# Fitting a nanobody to a loop and its neighbouring helices

How does a binder hold a surface where greasy side chains lie among charged ones? It must cover the hydrocarbon without stranding polar groups that give up their water. That is the problem posed by this carboxymuconolactone decarboxylase family protein from the DPANN group, whose site spans an N-terminal loop and nearby helices.

Target: MAELFDKDYMKASAKFKEASKEQVEAFKKYKETLTKGPFDKKTSELLMLAAGIAIQCDYCIDSHSKKAKAAGATSEELAFVVHLAAEVKHGATVSYGLKALQE

Starting nanobody: QVQLVESGGGLVQPGGSLRLSCAASGFDLEFYIMNWYRQVPGQGLEWVTSITLSERTSYADSVKGRFTVSRDNPKSTVSLQMNSLKPEDTGVYYCMAFDFDDFTLEHWGQGTQVTVSS

The predicted pose of the binder on its target:
């Protein structure tokens, strides 16, 4: 399993922040607005986990699965989030794959 | 009120061991990637190790097999076990908390001195 947050990641992250100071300041303000959203913490974390699974983001899964559990998500709920993300991927795959059957 | 405090540094002979501790207060350590950095004399700040929320670990090549990072979320601490120490490991060791979801959010400790010398 690939390492997360290794030397290369951490070094590149520092370069990215240094080169992106205006964007970092805007992001801080944007991020603050998300803490005041319409969903409770558990629901927000489960939604972010589903999105992370669908885009196959290892970093997202590592973070949001733990945060969802801490907010009260059960193993049954986590498994169902996997199923829902898979259902979206299925639909996307079939829809795109039908192009192979067109003339 | 957010604070990280490192401890456990000291003077040790080559081949010896030390265990550093990092105590967090004012925030929930459980939700952060925890990192150790070191400031080596004559060089810049060097990343040493990370441990994720799911306890996945990464190590700099220079410390692999000798150093072990661990976290104890109930006690709000992260530890760094350093074995087979070398003079090259001499430096000030810093604990750092990093939030992947808000990559701009970093909390740094004040550092603890590790000196490996005969």
């Amino acid at each position: 399993m690939a390492e997360l947050f290794d030397k290369d990641y951490m070094k590149a992250s520092a370069k990215f922040k240094e080169a992106s100071k205006e964007q970092v300041e805007a992001f801080k303000k944007y991020k603050e607005t998300l803490t005041k959203g319409p969903f409770d913490k558990k629901t927000s974390e489960l939604l972010m986990l589903a999105a992370g699974i669908a885009i196959q983001c290892d970093y997202c899964i590592d973070s949001h699965s733990k945060k969802a559990k801490a907010a009260g998500a059960t193993s049954e709920e986590l498994a169902f989030v996997v199923h829902l993300a898979a259902e979206v991927k299925h639909g996307a795959t079939v829809s795109y794959g039908l192009k192979a059957l067109q003339e | 009120q957010v604070q990280l405090v490192e401890s456990g540094g000291g003077l040790v002979q080559p081949g010896g061991s030390l265990r550093l501790s990092c105590a967090a207060s004012g925030f929930d350590l459980e939700f952060y990637i925890m990192n150790w950095y070191r400031q080596v004399p004559g060089q810049g700040l060097e990343w040493v190790t990370s441990i994720t929320l799911s306890e996945r670990t990464s190590y700099a090549d220079s410390v692999k097999g000798r150093f072990t990072v661990s976290r104890d979320n109930p006690k709000s601490t992260v530890s760094l076990q350093m074995n087979s120490l070398k003079p090259e490991d001499t430096g000030v060791y810093y604990c750092m908390a990093f939030d992947f979801d808000d990559f701009t959010l970093e909390h740094w400790g004040q550092g603890t001195q590790v000196t490996v010398s005969s």

Structures and outcomes alike are computed, not measured: each swap is judged by a model's prediction of the interface. Every step modifies the best design so far, the incumbent. Numbering runs sequentially along each chain, following no antibody scheme.

## 1. What does Asp101 to Glu do in CDR3?

Predicted binding is stronger, and this becomes the incumbent. Asp101 bonded to the target's Lys31, Ser63, His64 and Lys67, but lay near the like-charged Glu45. The longer Glu keeps only His64, hydrogen-bonding and packing against it. Escaping Glu45 may outweigh the lost bonds.

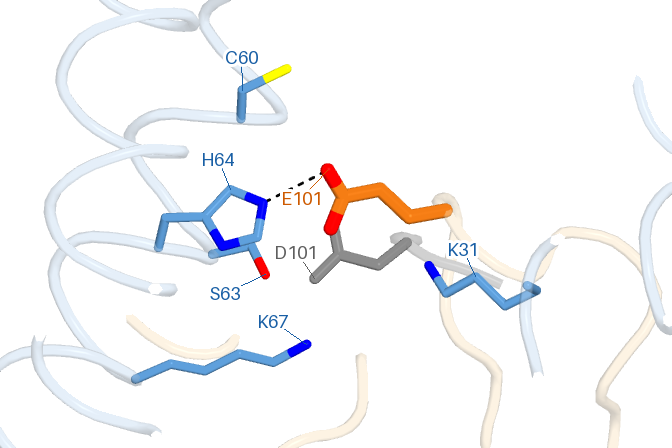
Asp101 to Glu near Ser63, His64 and Lys67, with the old side chain gray, the new orange and target residues blue. Here and below, any dashes link polar atoms that lie close in one sampled model; some don't hold up in repeat predictions, and the text doesn't count them.

## 2. What about Tyr59 to Arg in CDR2, with Thr104 to Val in CDR3?

Predicted affinity decreases sharply. The binder's Tyr59 only grazed the target's Glu3; Arg forms a salt bridge there, but framework Lys64 loses its own, so one bridge merely replaces another. Val104 keeps the target's Val24 and adds Lys28. Neither swap can be blamed alone.

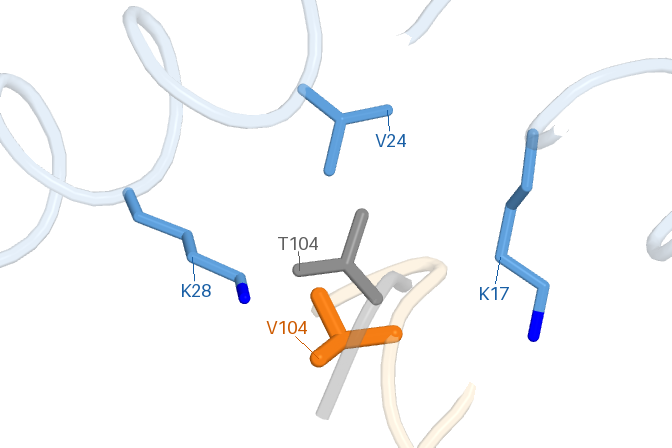
Thr104 to Val beside the target's Val24 and Lys28.

## 3. How do Arg56 to Leu in CDR2 and Phe100 to Glu in CDR3 fare?

The pair comes out far behind in the prediction, with no reliable placement. Arg56 had bonded to the target's Ala2 backbone and Asp58, which Leu cannot do. Phe100 lay against the target's Phe5, Tyr59 and Cys60, unpromising surroundings for a charge. Either change might be responsible.

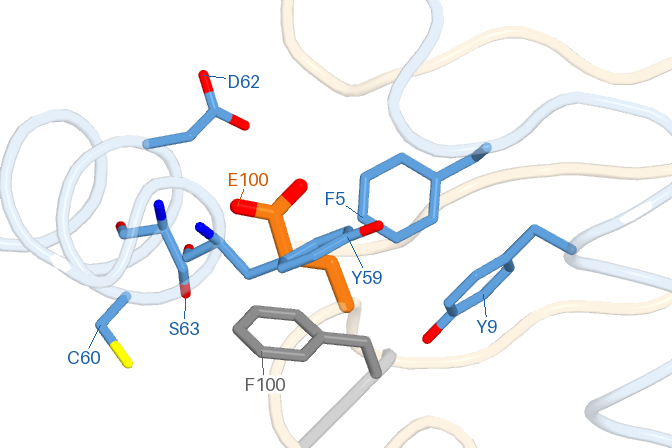
Phe100 to Glu near the target's Phe5, Tyr59 and Cys60.

## 4. What follows from Thr52 to Lys in CDR2?

The predicted effect is strongly negative, and the binding arrangement becomes uncertain. Thr52 nestled against the target's Leu4 and Phe5 while hydrogen-bonding to Asp62. Lys could pair with an acid in principle, but is probably too long for this space.

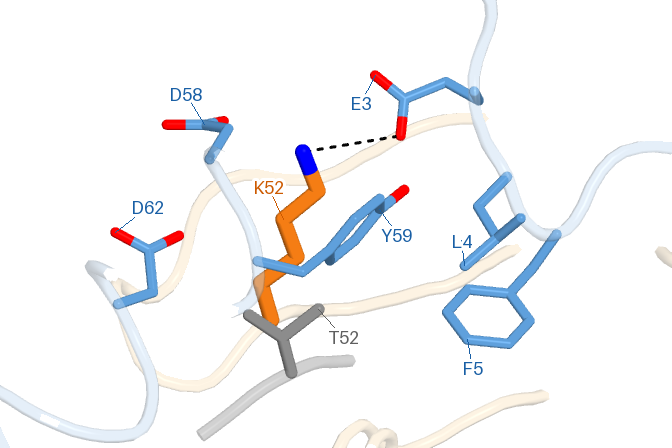
Thr52 to Lys near the target's Leu4, Phe5 and Asp62.

## 5. What does Ile33 to Phe bring to CDR1?

Predicted binding is much weaker. Like Ile, the ring touches the target's Phe5, and it also reaches Tyr59. However, the binder's Ser50 loses both its packing and its hydrogen bond to Phe5, suggesting that the extra bulk disturbs its neighbours.

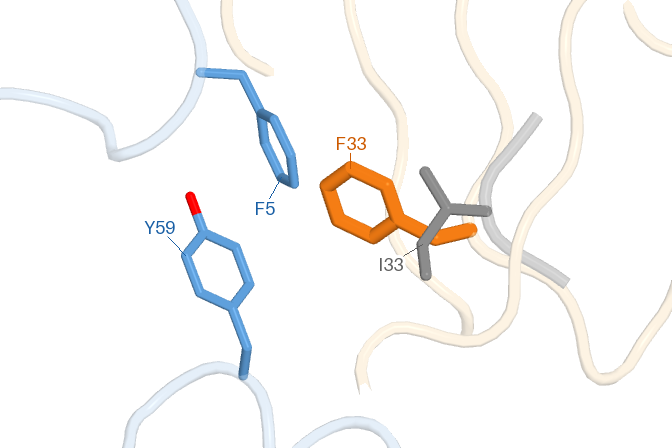
Ile33 to Phe beside the target's Phe5 and Tyr59.

## 6. How does Ser50 to Asp in CDR2 compare?

It comes out behind in the prediction. Asp still touches the target's Phe5 but lacks serine's hydrogen bond to that backbone, and the binder's Ile33 slips off Phe5. The missing bond is a plausible cause.

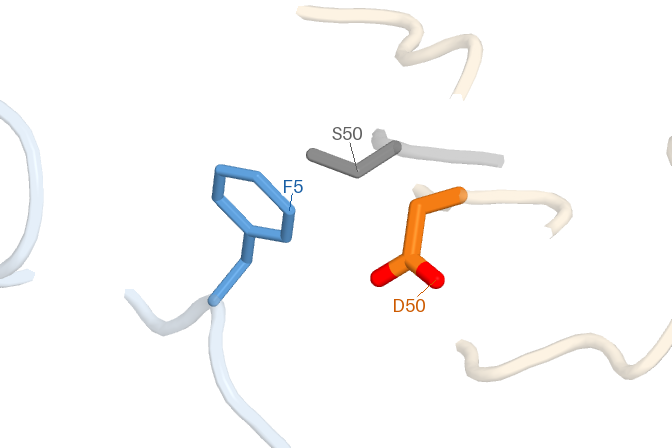
Ser50 to Asp beside the target's Phe5.

## 7. What happens with Phe98 to Asp in CDR3?

Predicted affinity decreases steeply, and the model cannot dock the variant with confidence. Phe98 covered the target's Phe5, Tyr9 and Met10. A short carboxylate probably cannot repay the cost of leaving water for that hydrophobic patch.

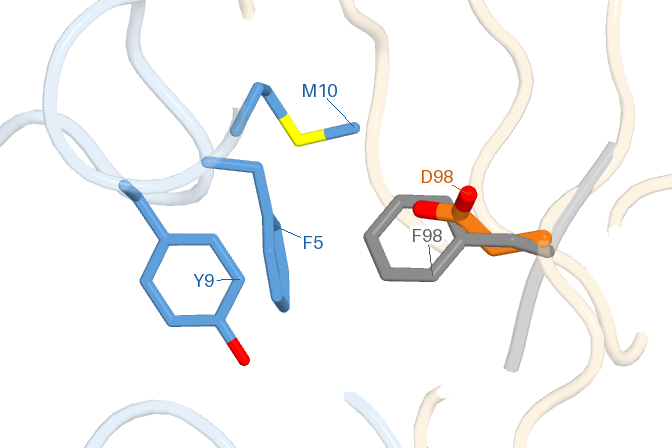
Phe98 to Asp, overlaid on the earlier design's pose, near the target's Phe5, Tyr9 and Met10.

## 8. And Ser50 to Val, back in CDR2?

The predicted effect is negative. Val preserves contact with the target's Phe5 but has no hydroxyl for its backbone. An acid and a hydrocarbon now share both the missing bond and the outcome, which points to the hydroxyl's importance.

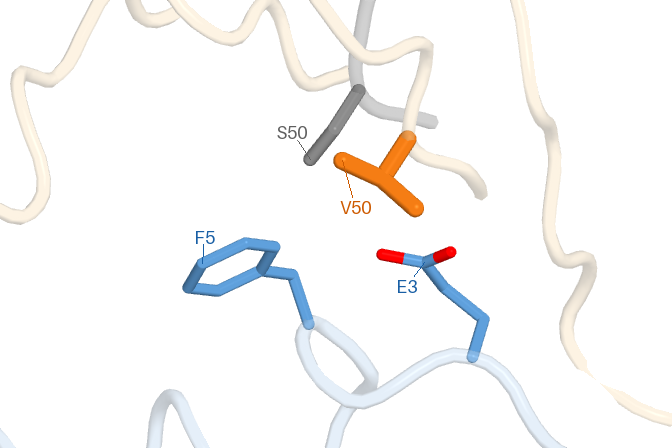
Ser50 to Val near the target's Glu3 and Phe5.

## 9. What difference does Phe100 to Tyr make in CDR3?

Predicted binding is far weaker. The ring keeps the target's Phe5 and Tyr59 but trades Cys60 for Leu4 and Cys57, while the binder's Ser50 loses its backbone bond. The added hydroxyl seems to force a costly shift.

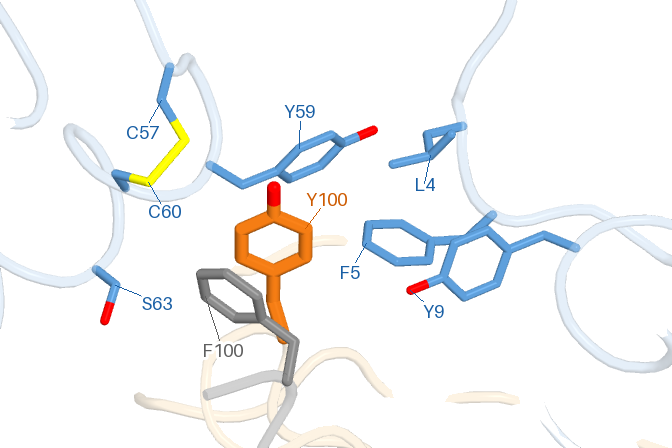
Phe100 to Tyr among the target's Leu4, Phe5, Cys57, Tyr59 and Cys60.

## 10. Where does Phe31 to Gln in CDR1 leave us?

Predicted affinity is essentially unchanged, so the incumbent stays. Phe31 rested on the target's Lys67 and Ala70; Gln touches only Lys67. Apparently the ring and its Ala70 contact contribute little.

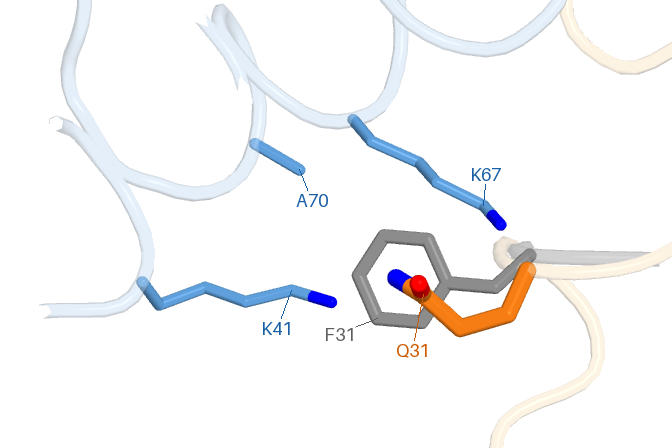
Phe31 to Gln beside the target's Lys67 and Ala70.

## 11. What comes of Glu101 to Ala in CDR3?

The predicted effect is large and negative. Ala101 makes a backbone hydrogen bond to the target's Lys31 but gives up His64, to which both Asp and Glu bonded. That partnership therefore looks important, although contacts around the target's Phe5 also suffer.

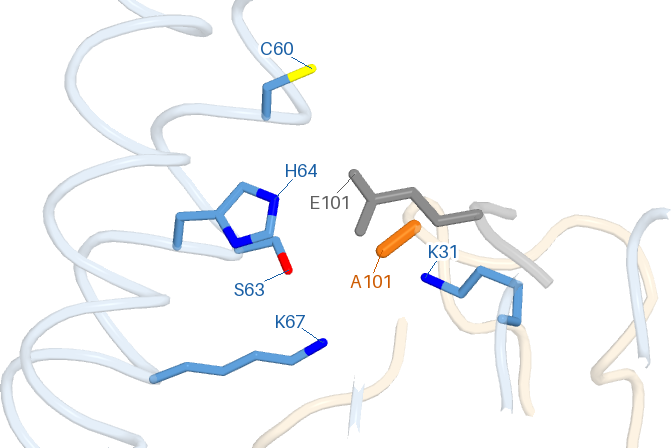
Glu101 to Ala near the target's Lys31 and His64.

## 12. How do Phe31 to Leu and Asn35 to Ile act together in CDR1?

Predicted affinity increases, and both swaps enter the incumbent. Leu31 keeps the target's Lys67 and drops Ala70. Asn35 hardly reached the target's Met10, whereas Ile packs against it as framework Trp47 lets go. Hydrocarbon suits methionine, but neither swap is tested alone, so the credit belongs to the pair.

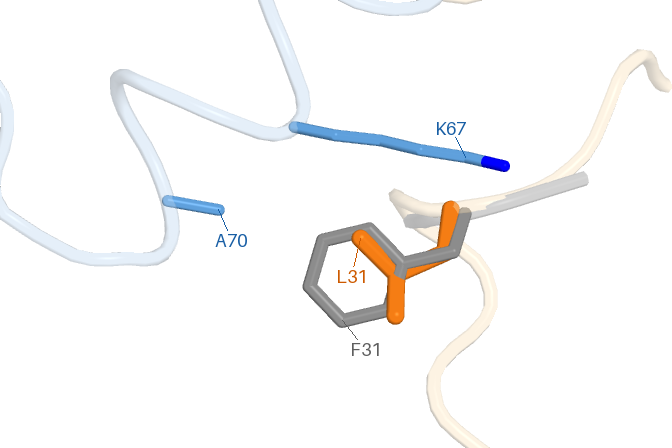
Phe31 to Leu beside the target's Lys67 and Ala70.

## 13. What of Ser54 to Asp in CDR2, with Glu106 to Arg in CDR3?

Predicted binding weakens greatly. Ser54 hydrogen-bonded to the target's Asp62; now acid faces acid. Glu106 formed a salt bridge with the target's Lys17; now base faces base, albeit with a new hydrogen bond to Ser13. Both repulsions plausibly hurt, in unknown proportion.

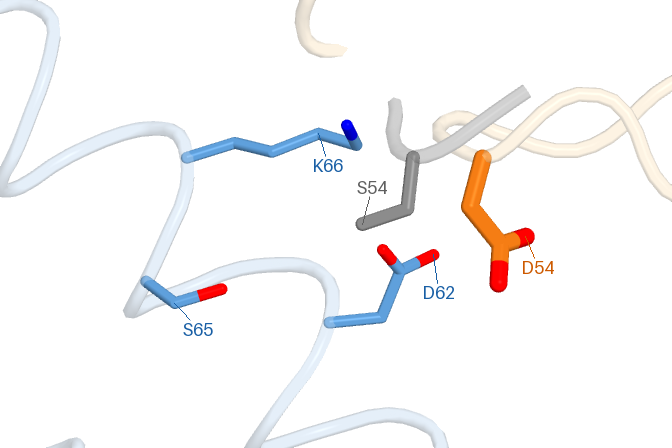
Ser54 to Asp near the target's Asp62 and Lys66.

## 14. How does Phe98 to Val fare in CDR3?

It falls far behind in the prediction. Val keeps the target's Phe5 but misses Tyr9 and Met10. Taken with the Asp result, this suggests the position needs reach as well as hydrophobicity.

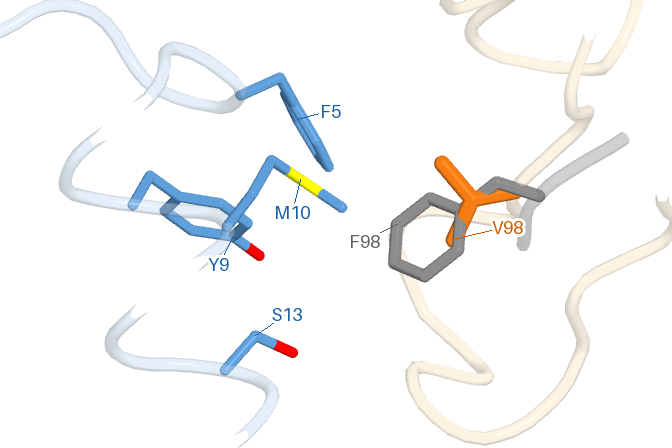
Phe98 to Val near the target's Phe5, Tyr9 and Met10.

## 15. What does Leu53 to Thr change in CDR2?

Predicted affinity decreases substantially. Leu spread across the target's Ser63, Lys66 and Lys67, and lysine stems offer useful hydrocarbon. Thr hydrogen-bonds to Asp62 but loses that packing, while neighbouring Thr52 loses its own bond to Asp62. The smaller, polar side chain probably covers too little.

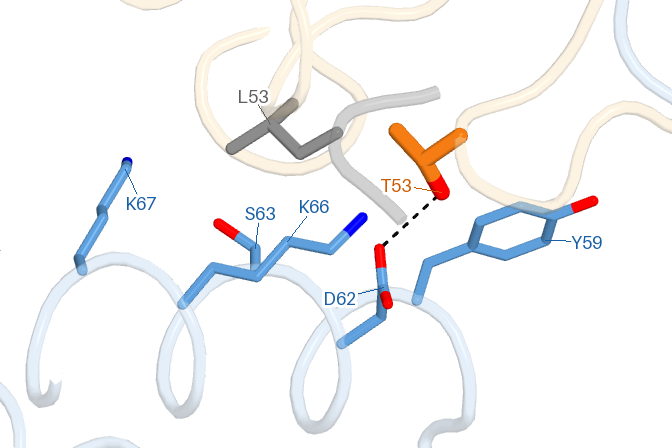
Leu53 to Thr near the target's Asp62, Ser63, Lys66 and Lys67.

## 16. What results from Leu31 to Val in CDR1, with Thr52 to Ile in CDR2?

Predicted binding is weaker. Val31 keeps the target's Lys67 and adds Lys66. Ile52 keeps Leu4 and Phe5 and gains the target's Tyr59, but cannot hydrogen-bond to Asp62; the binder's Leu53 also leaves both lysines. Given position 31's earlier tolerance, Ile52 is the likelier cause, though it is not isolated.

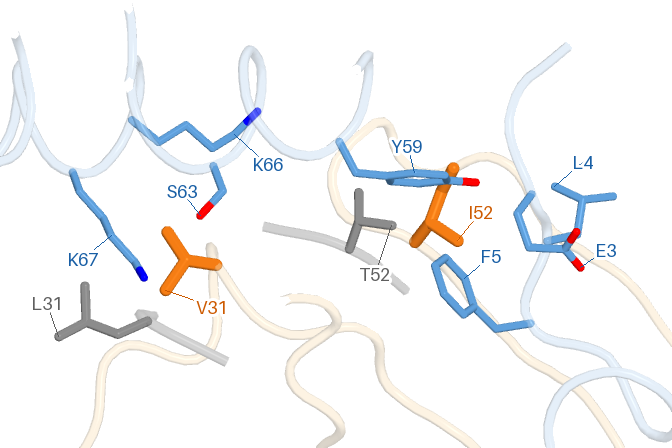
Thr52 to Ile and Leu31 to Val near the target's Leu4, Phe5, Tyr59, Lys66 and Lys67.

## 17. What does Thr104 to Ala do in CDR3?

It comes out ahead in the prediction and becomes the incumbent. Thr rested against the target's Lys28, while Ala only brushes Lys28 and Val24. The contacts do not explain the gain.

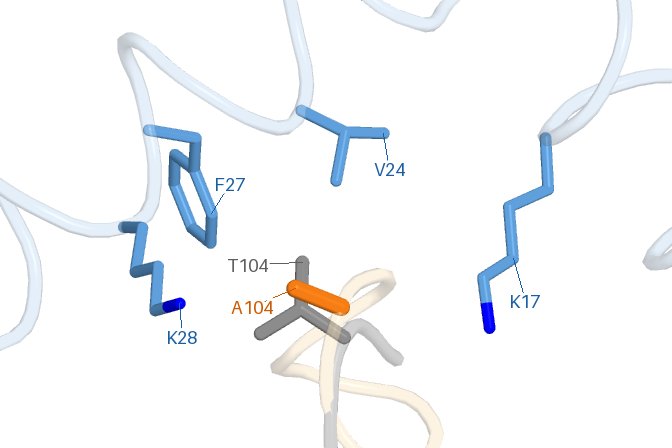
Thr104 to Ala near the target's Val24 and Lys28.

## What does this target want?

The best design carries Phe31 to Leu, Asn35 to Ile, Asp101 to Glu and Thr104 to Ala. Its predicted binding is much stronger than at the start, with a confidently modelled interface.

Best design: QVQLVESGGGLVQPGGSLRLSCAASGFDLELYIMIWYRQVPGQGLEWVTSITLSERTSYADSVKGRFTVSRDNPKSTVSLQMNSLKPEDTGVYYCMAFDFEDFALEHWGQGTQVTVSS

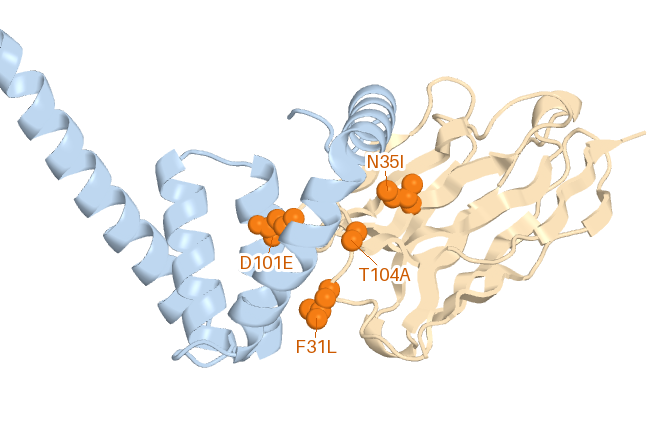
The whole complex, with the target pale blue, the binder pale orange and the changed side chains as orange spheres.

The predictions favor a closely fitted hydrophobic cover around the target's Phe5, Tyr9 and Met10: the binder's Phe98, Phe100 and Ile33, joined by Ile35, which arrived alongside Leu31. They favor small hydroxyl side chains, with Ser50 bonding to the Phe5 backbone and Thr52 and Ser54 to Asp62. On the helices, they favor Leu53 across the target's lysine stems and Glu101 at His64. The binder's Arg56 and Glu106 keep their salt bridges, though neither is tested alone. Position 31 appears flexible, and Ala suffices at 104.

The changes to avoid, by these predictions, are extra bulk or charge around the target's Phe5, smaller side chains at binder positions 53, 98 and 101, and probably like charges facing the target's Asp62 or Lys17.